# Tuning a minibinder against a HEPN domain protein

The target is the pEK499-p136 HEPN domain-containing protein from Prevotellaceae: MEIAKEDKVKCFDFLSEFEKTIKPNFGSYNINDDHLSRFLNENKIFLGKTNKADRAKALKSRYYIVFEQTKPCGKDNDVVHHLLRHIRNAIAHGHIIKKGNNKFYIEDMKETGIMTMEGNIAKNEFFLLLEQLKQTRA

The starting design was this 82-residue minibinder: MDESIKIQEKALKYMKLALEKYKKEKDKEEKETLYDSFLHFFDVVKLMYKEVENKESGKKAEEILKKAKELKKEIDKKFNSQ

Here is the predicted structure of the unmutated complex.
Amino acid sequence: MEIAKEDKVKCFDFLSEFEKTIKPNFGSYNINDDHLSRFLNENKIFLGKTNKADRAKALKSRYYIVFEQTKPCGKDNDVVHHLLRHIRNAIAHGHIIKKGNNKFYIEDMKETGIMTMEGNIAKNEFFLLLEQLKQTRA
Amino acid sequence: MDESIKIQEKALKYMKLALEKYKKEKDKEEKETLYDSFLHFFDVVKLMYKEVENKESGKKAEEILKKAKELKKEIDKKFNSQ
């Protein structure tokens, strides 16, 4: 089911911010930020990898996003930036859908169909998560 | 103000940004993502126009659609010349 117009506006604002600010600041974000860690714990959000073990943990979690967290190479690996990039891709390709009244299902995949991100999260927590991720910079 | 116009204005702003970034981008996959998101937002501009075309705000929606169409022509030209 297609997401609401007001949620589309928030997604458009994020896409613009991604191109203007997030993409140029690769390497500046911190997955271990204390405020982010508290937010994830308080809202029962699991962030994990796409492997079997983490996907099993995700299915037991209230909310989750599993995603490819690294590139095969690169000295400066920014897990938060990769999460934000996968979310940008999902929004850009229209792979964010409404499930029930208050939840989003999001996904990103390669052109081959191989999943690189999958998430199930309430829409309010989703937009709050985006703000928390962005604030891990500096 | 009509919510559809608000959505159109944001979509048009993104389309301008996406075109600017598309022109500078060297990575093939990033260029394709920018193009796809541009097209998605162009479709949103068209959909919002259809919602209000017979209302008072229809003139404004048509102005925004015309601007979006000009951007579409420009990005298609670059896409097809690759």
């Amino acid at each position: 089911m297609e997401i609401a117009k007001e949620d589309k506006v928030k997604c458009f604002d994020f896409l613009s911010e991604f191109e203007k600010t997030i993409k140029p600041n690769f390497g500046s974000y911190n997955i271990n930020d204390d405020h982010l860690s508290r937010f994830l714990n308080e809202n029962k959000i699991f962030l994990g990898k796409t492997n079997k073990a983490d996907r099993a943990k995700a299915l037991k979690s209230r909310y989750y996003i599993v995603f490819e967290q690294t590139k095969p190479c690169g000295k400066d690996n920014d897990v938060v930036h990769h999460l934000l990039r996968h979310i940008r891709n999902a929004i850009a390709h229209g792979h964010i859908i409404k499930k029930g009244n208050n939840k989003f299902y999001i996904e990103d995949m390669k052109e081959t169909g191989i999943m690189t991100m999958e998430g199930n999260i309430a829409k309010n927590e989703f937009f709050l998560l985006l703000e928390q991720l962005k604030q891990t910079r500096a | 103000m009509d919510e559809s116009i608000k959505i159109q204005e944001k979509a048009l702003k993104y389309m301008k940004l996406a075109l600017e970034k598309y022109k500078k981008e060297k990575d093939k996959e990033e260029k394709e993502t920018l193009y796809d998101s541009f097209l998605h937002f162009f479709d949103v501009v068209k959909l919002m126009y259809k919602e209000v075309e017979n209302k008072e705000s229809g003139k404004k929606a048509e102005e925004i659609l015309k601007k979006a169409k000009e951007l579409k022509k420009e990005i298609d030209k670059k896409f097809n010349s690759q």

The site was mostly helical. One stretch of the target, from Lys5 to Lys23, set the greasy Val9, Phe12 and Leu15 among charged residues, while another supplied Arg85, Arg88, Ala92 and His93. The binder faced them with two helices.

Structures and outcomes alike were computed, so every verdict comes from a prediction and none from an experiment. Each round mutated the current lead, the best binder so far, and was judged against it.

## Round 1: Tyr14 to Arg, Lys21 to Asp, Val44 to Gln

On the binder's first helix, Tyr14 touched target Leu15, and Lys21 hydrogen-bonded to the backbone of target Glu19. On the second, Val44 rested against target Phe12.

The trio was predicted to diminish binding sharply, and the model could not place the variant reliably. Two hydrophobic contacts had turned polar and an acid had arrived near an acid, any of which could have hurt.

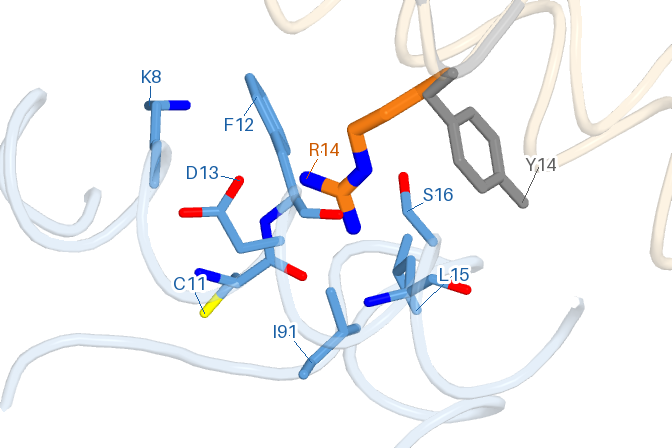
Tyr14 to Arg, overlaid on the earlier pose near target Phe12, Leu15 and Ser16, with the old side chain gray, the new one orange and target residues blue. Dashes in these pictures mark polar contacts in a single prediction; the text counts only contacts that most of the models share.

## Round 2: Ile7 to Ala, Lys21 to Leu

Ile7 leaned on target Lys5, while Lys21 met target Glu19.

This variant was predicted to bind more weakly, with no dependable pose. Alanine offers less packing surface and leucine has no side-chain hydrogen-bond donor, so either might be responsible.

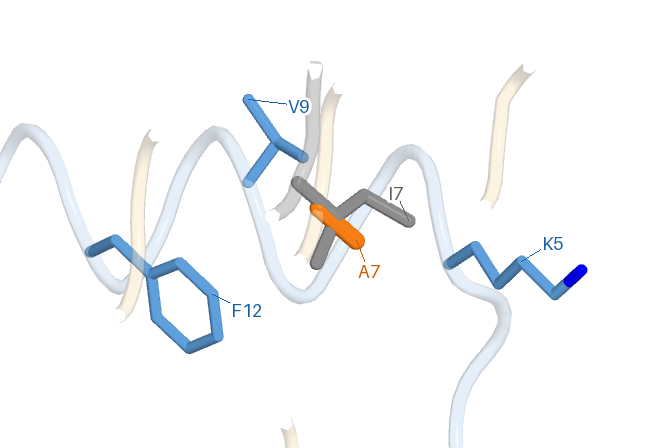
Ile7 to Ala, with target Lys5, Val9 and Phe12.

## Round 3: Thr33 to Val

Thr33, on the second helix, lay against target Arg88.

The mutation was predicted to boost binding greatly and made a new lead. Val33 touched the same arginine. Valine is nearly threonine's shape with a methyl replacing the hydroxyl, which probably suited the hydrocarbon stem of that side chain.

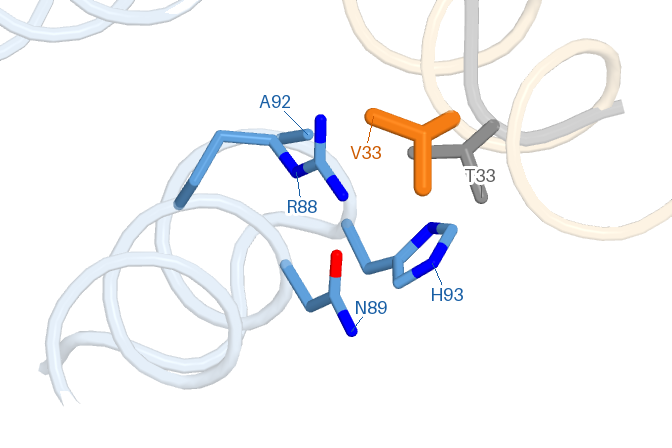
Thr33 to Val, with target Arg88, Asn89, Ala92 and His93.

## Round 4: Val33 to Gln, Leu34 to Lys, Val44 to Phe

These second-helix residues contacted target Arg88, Glu19 and Phe12, respectively.

Predicted binding fell steeply, and no convincing complex emerged. Two greasy side chains had become polar and a third much bulkier, so both lost packing and crowding were plausible.

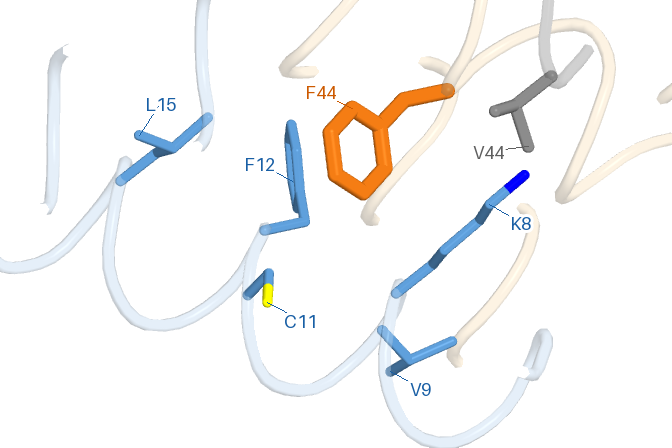
Val44 to Phe, with target Lys8, Phe12 and Leu15.

## Round 5: Tyr14 to Asn, Leu17 to Val, Glu29 to Asn

Tyr14 covered target Leu15 and Ser16, and Leu17 reached target Ser16 and Lys20. Glu29 formed a salt bridge with target Arg85 and a hydrogen bond with target Asn89.

The design was predicted to bind far more weakly, and its placement was uncertain. All three replacements are smaller and less helix-friendly, which may have loosened the binding face.

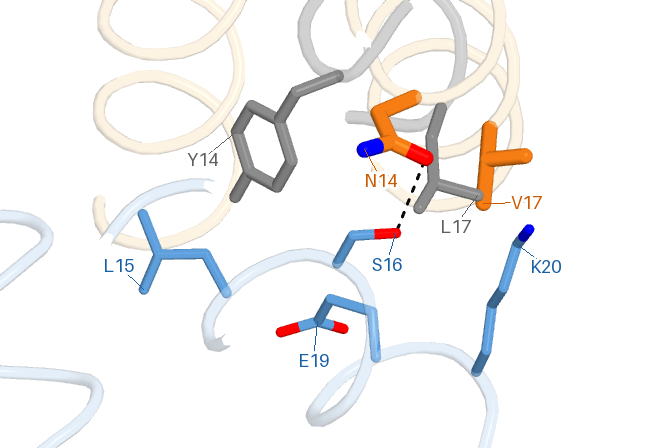
Tyr14 to Asn and Leu17 to Val, with target Leu15, Ser16 and Lys20.

## Round 6: Tyr14 to Arg, Leu17 to Met, Asp36 to Asn

Tyr14 and Leu17 both bordered target Ser16, while Asp36 hydrogen-bonded to target His93.

These mutations were predicted to diminish binding severely, leaving no trustworthy pose. Losing the ring at 14 was a common thread with rounds 1 and 5, although it never happened alone.

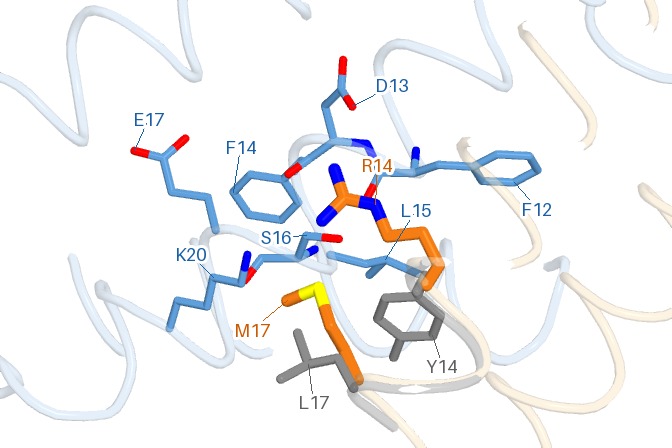
Tyr14 to Arg and Leu17 to Met, overlaid on the earlier pose near target Leu15, Ser16 and Lys20.

## Round 7: Lys10 to Ala, Phe41 to Tyr

Lys10, on the first helix, touched target Val9 and formed a salt bridge with target Asp13. Phe41, on the second, sat against target Phe12 and Leu15.

The pair was predicted to bind more weakly. Tyr41 kept that packing and added a hydrogen bond to the backbone of target Phe12, but Ala10 had no lasting contact. The missing salt bridge was the likelier cost.

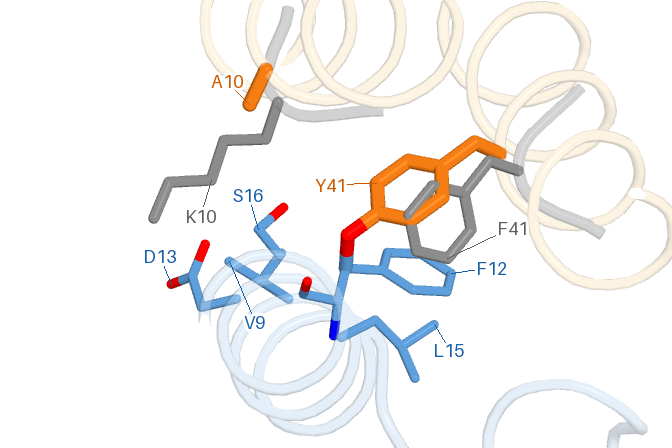
Lys10 to Ala and Phe41 to Tyr, with target Val9, Phe12, Asp13 and Leu15.

## Round 8: Glu51 to Phe

Glu51, late in the second helix, formed a salt bridge with target Lys5.

This one mutation was predicted to diminish binding heavily, and the model found no reliable fit. A ring was presumably a poor substitute for a carboxylate beside that positive charge.

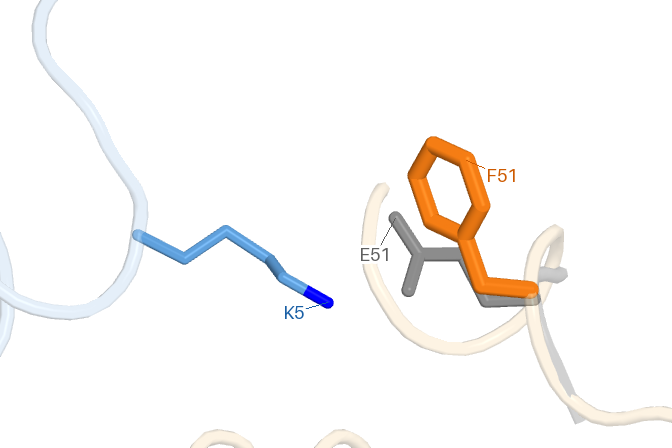
Glu51 to Phe, with target Lys5.

## Round 9: Ile7 to Leu, Glu51 to Met

Ile7 contacted target Lys5 and Val9, and Glu51 paired with the same lysine.

Weaker binding was predicted. Leu7 preserved both contacts, whereas Met51 only grazed the lysine, again suggesting that the charge at 51 mattered.

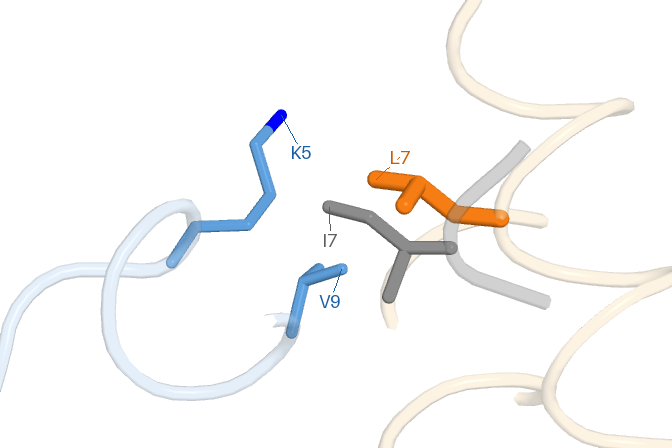
Ile7 to Leu, with target Lys5 and Val9.

## Round 10: Leu17 to Gly

Leu17 lay across target Ser16 and Lys20 from within the first helix.

The variant was predicted to bind much more weakly. Gly17 made no consistent contact, Tyr14 traded target Leu15 for Phe12 and Asp13, and binder Ser37 lost target Ala92. Besides removing a side chain, glycine may have made the helix too flexible.

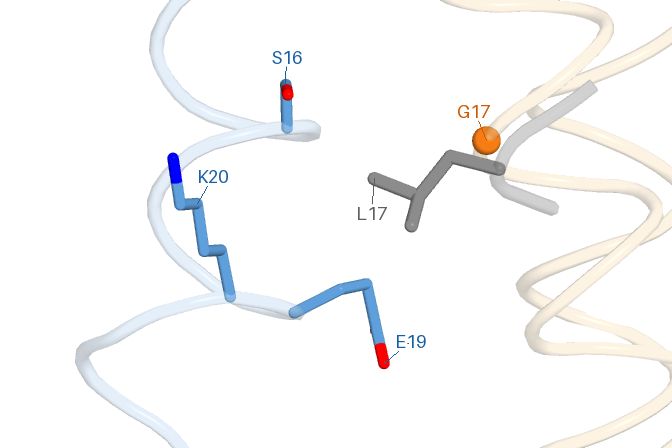
Leu17 to Gly, with target Ser16, Glu19 and Lys20.

## Round 11: Lys10 to Arg, Phe41 to Tyr

Lys10 engaged target Val9 and Asp13, and Phe41 touched target Phe12 and Leu15.

Together the mutations were predicted to boost binding strongly, and both were carried forward. Arg10 kept the salt bridge and now lay against target Phe12, while Tyr41 retained the old ring's contacts.

This design differed from round 7's only at position 10, so arginine clearly outdid alanine there, probably by serving both an acid and an aromatic ring. Tyrosine's own contribution remained unknown.

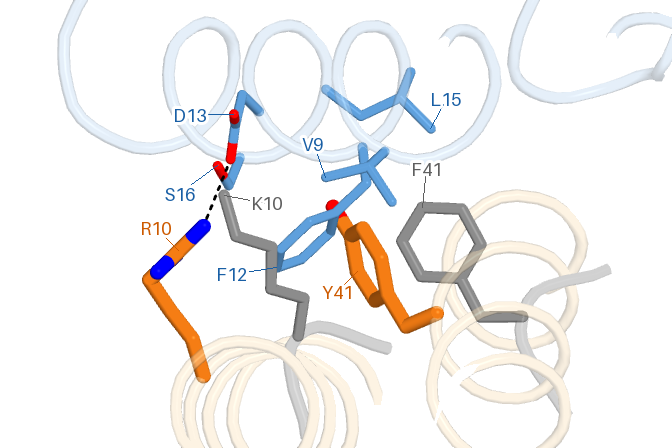
Lys10 to Arg and Phe41 to Tyr, with target Phe12, Asp13 and Leu15.

## Round 12: Leu17 to Glu, His40 to Phe, Glu53 to Lys

In the current lead, neither Leu17 nor the loop residue Glu53 held a persistent contact. His40, on the second helix, touched target Phe12 and Leu15 and hydrogen-bonded to the backbone of target Lys8.

The design was predicted to bind more tightly and took over as lead. Glu17 formed a salt bridge with target Lys20. Phe40 gave up the hydrogen bond but nestled among target Lys8, Cys11, Phe12, Leu15 and Ile91, while Lys53 stayed out of contact. Broader hydrophobic packing and the new charge pair could each have helped.

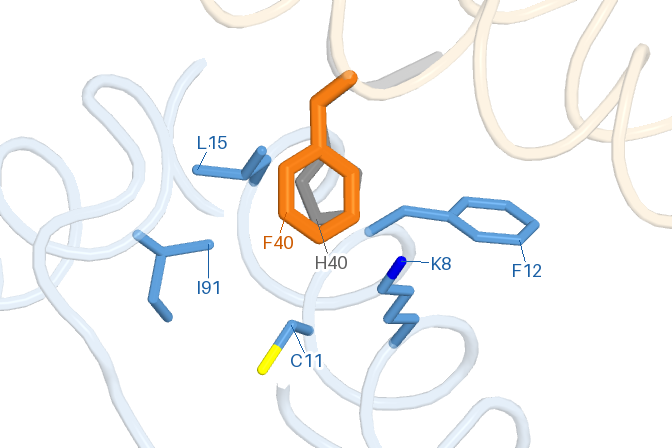
His40 to Phe, with target Lys8, Cys11, Phe12, Leu15 and Ile91.

## Round 13: Glu30 to Tyr, Leu34 to Ala

Glu30 bridged target Lys23 and Arg88, though it sat near the like-charged target Glu19. Leu34 pressed against that same glutamate.

Predicted binding dropped markedly. Tyr30 merely brushed target Lys71, Arg85 and Arg88, and Ala34 fell out of contact. Any relief from repulsion was apparently outweighed by lost salt bridges and packing.

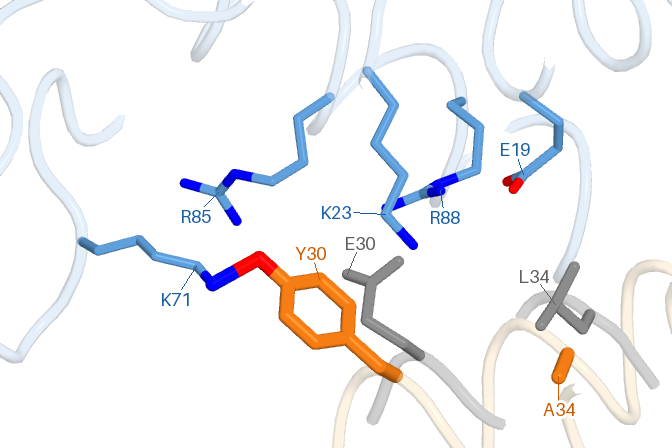
Glu30 to Tyr and Leu34 to Ala, with target Glu19, Lys23 and Arg88.

## Round 14: Tyr14 to Lys, Val33 to Thr, Tyr41 to Phe

Tyr14 now spanned target Phe12, Asp13 and Ser16, hydrogen-bonding to the aspartate. Val33 touched target Arg88. Tyr41 contacted target Phe12 and Leu15 and hydrogen-bonded to the backbone of target Ser16.

The combination was predicted to bind far more weakly. Much of the packing survived, but both tyrosine hydrogen bonds vanished, as did Glu17's salt bridge. Undoing round 3's valine probably added to the loss.

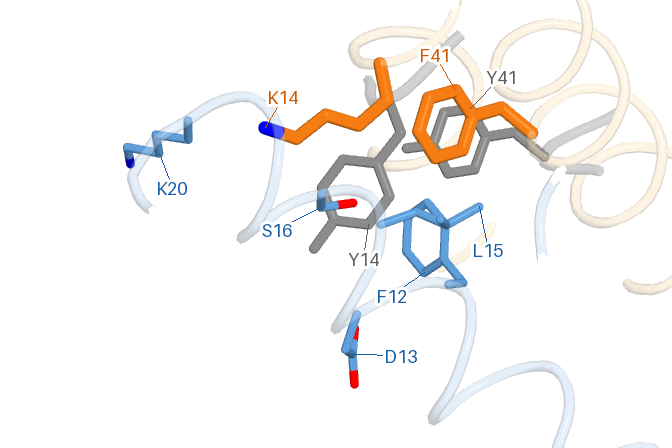
Tyr14 to Lys and Tyr41 to Phe, with target Phe12, Asp13, Leu15 and Ser16.

## Round 15: Glu29 to Ser

By this point Glu29 only skimmed target Arg85 and Asn89.

Predicted binding was essentially unchanged, and the current lead stayed. Ser29 made no regular contact, suggesting that this position contributed little in this design.

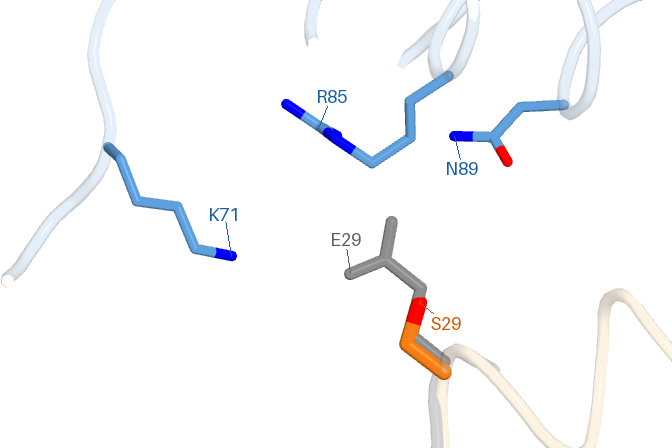
Glu29 to Ser, with target Lys71, Arg85 and Asn89.

## Round 16: Ser37 to Ile

Ser37, on the second helix, made faint contact with target Leu15 and Ala92.

Isoleucine was predicted to diminish binding. It reached target Glu19 and Arg88, but Ile7 lost target Phe12 and Tyr14 lost target Asp13. The added bulk may have nudged the first helix out of position.

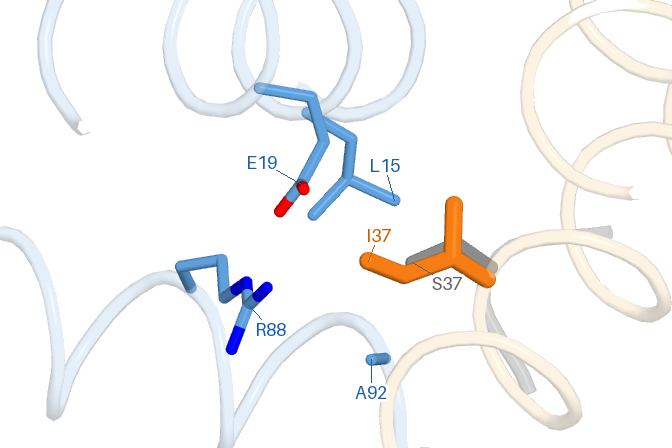
Ser37 to Ile, with target Leu15, Glu19, Arg88 and Ala92.

## Round 17: Tyr41 to Gln, Leu47 to Met, Glu51 to Asn

Tyr41 engaged target Phe12, Leu15 and Ser16. Leu47 scarcely reached target Lys8, and Glu51 paired with target Lys5.

The variant was predicted to bind much more weakly. Met47 picked up target Lys5 and Lys8, but Gln41 and Asn51 kept only glancing contacts, and binder Met48 lost target Lys5. Giving up a ring and a salt bridge likely dominated.

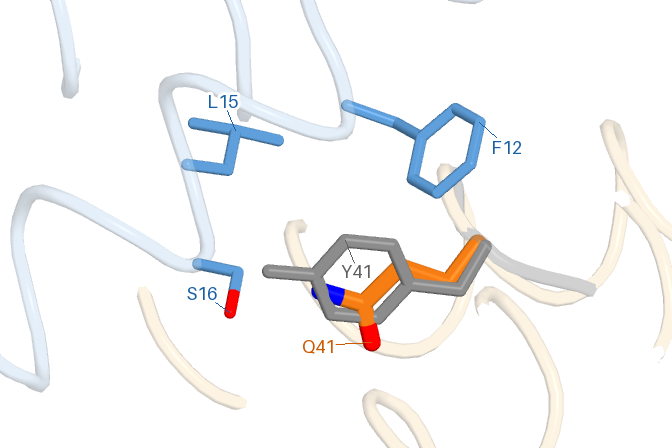
Tyr41 to Gln, with target Phe12, Leu15 and Ser16.

## The final design

Round 12 produced the best design overall: MDESIKIQERALKYMKEALEKYKKEKDKEEKEVLYDSFLFYFDVVKLMYKEVKNKESGKKAEEILKKAKELKKEIDKKFNSQ

It carried Lys10 to Arg, Leu17 to Glu, Thr33 to Val, His40 to Phe, Phe41 to Tyr and Glu53 to Lys. It was predicted to bind far more tightly than the start, with a confidently modelled interface.

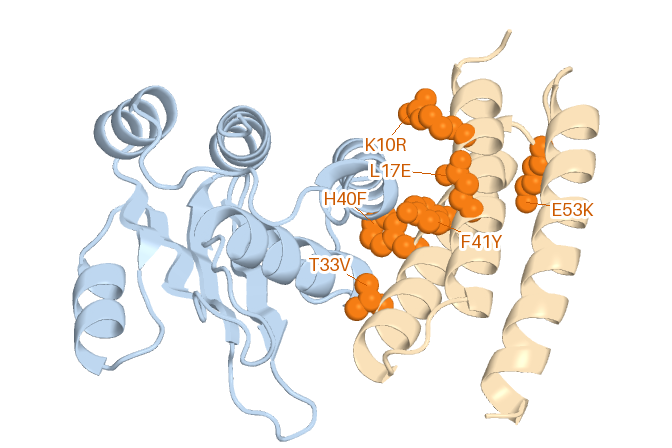
The final complex, with the target pale blue, the binder pale orange and side chains that differ from the start as orange spheres.

## What this target wants

The predictions favor a hydrophobic center around target Phe12 and Leu15, covered by binder rings at 14, 40 and 41 and flanked by Ile7 and Val44. They also favor valine at 33 against target Arg88, the only gain traced to a single mutation, with Leu34 beside it.

Around that center, they favor complementary charges: arginine at binder position 10 for target Asp13, and glutamates at 17 for target Lys20, at 30 for target Lys23 and Arg88, and at 51 for target Lys5. Position 29 appeared tolerant.

The clearest things to avoid are glycine at 17, bulk like isoleucine's at 37 and phenylalanine at 51. Replacing Tyr14, cutting position 10 to alanine, or putting glutamine at 41 or 44 also accompanied weaker predicted binding, though always alongside other mutations.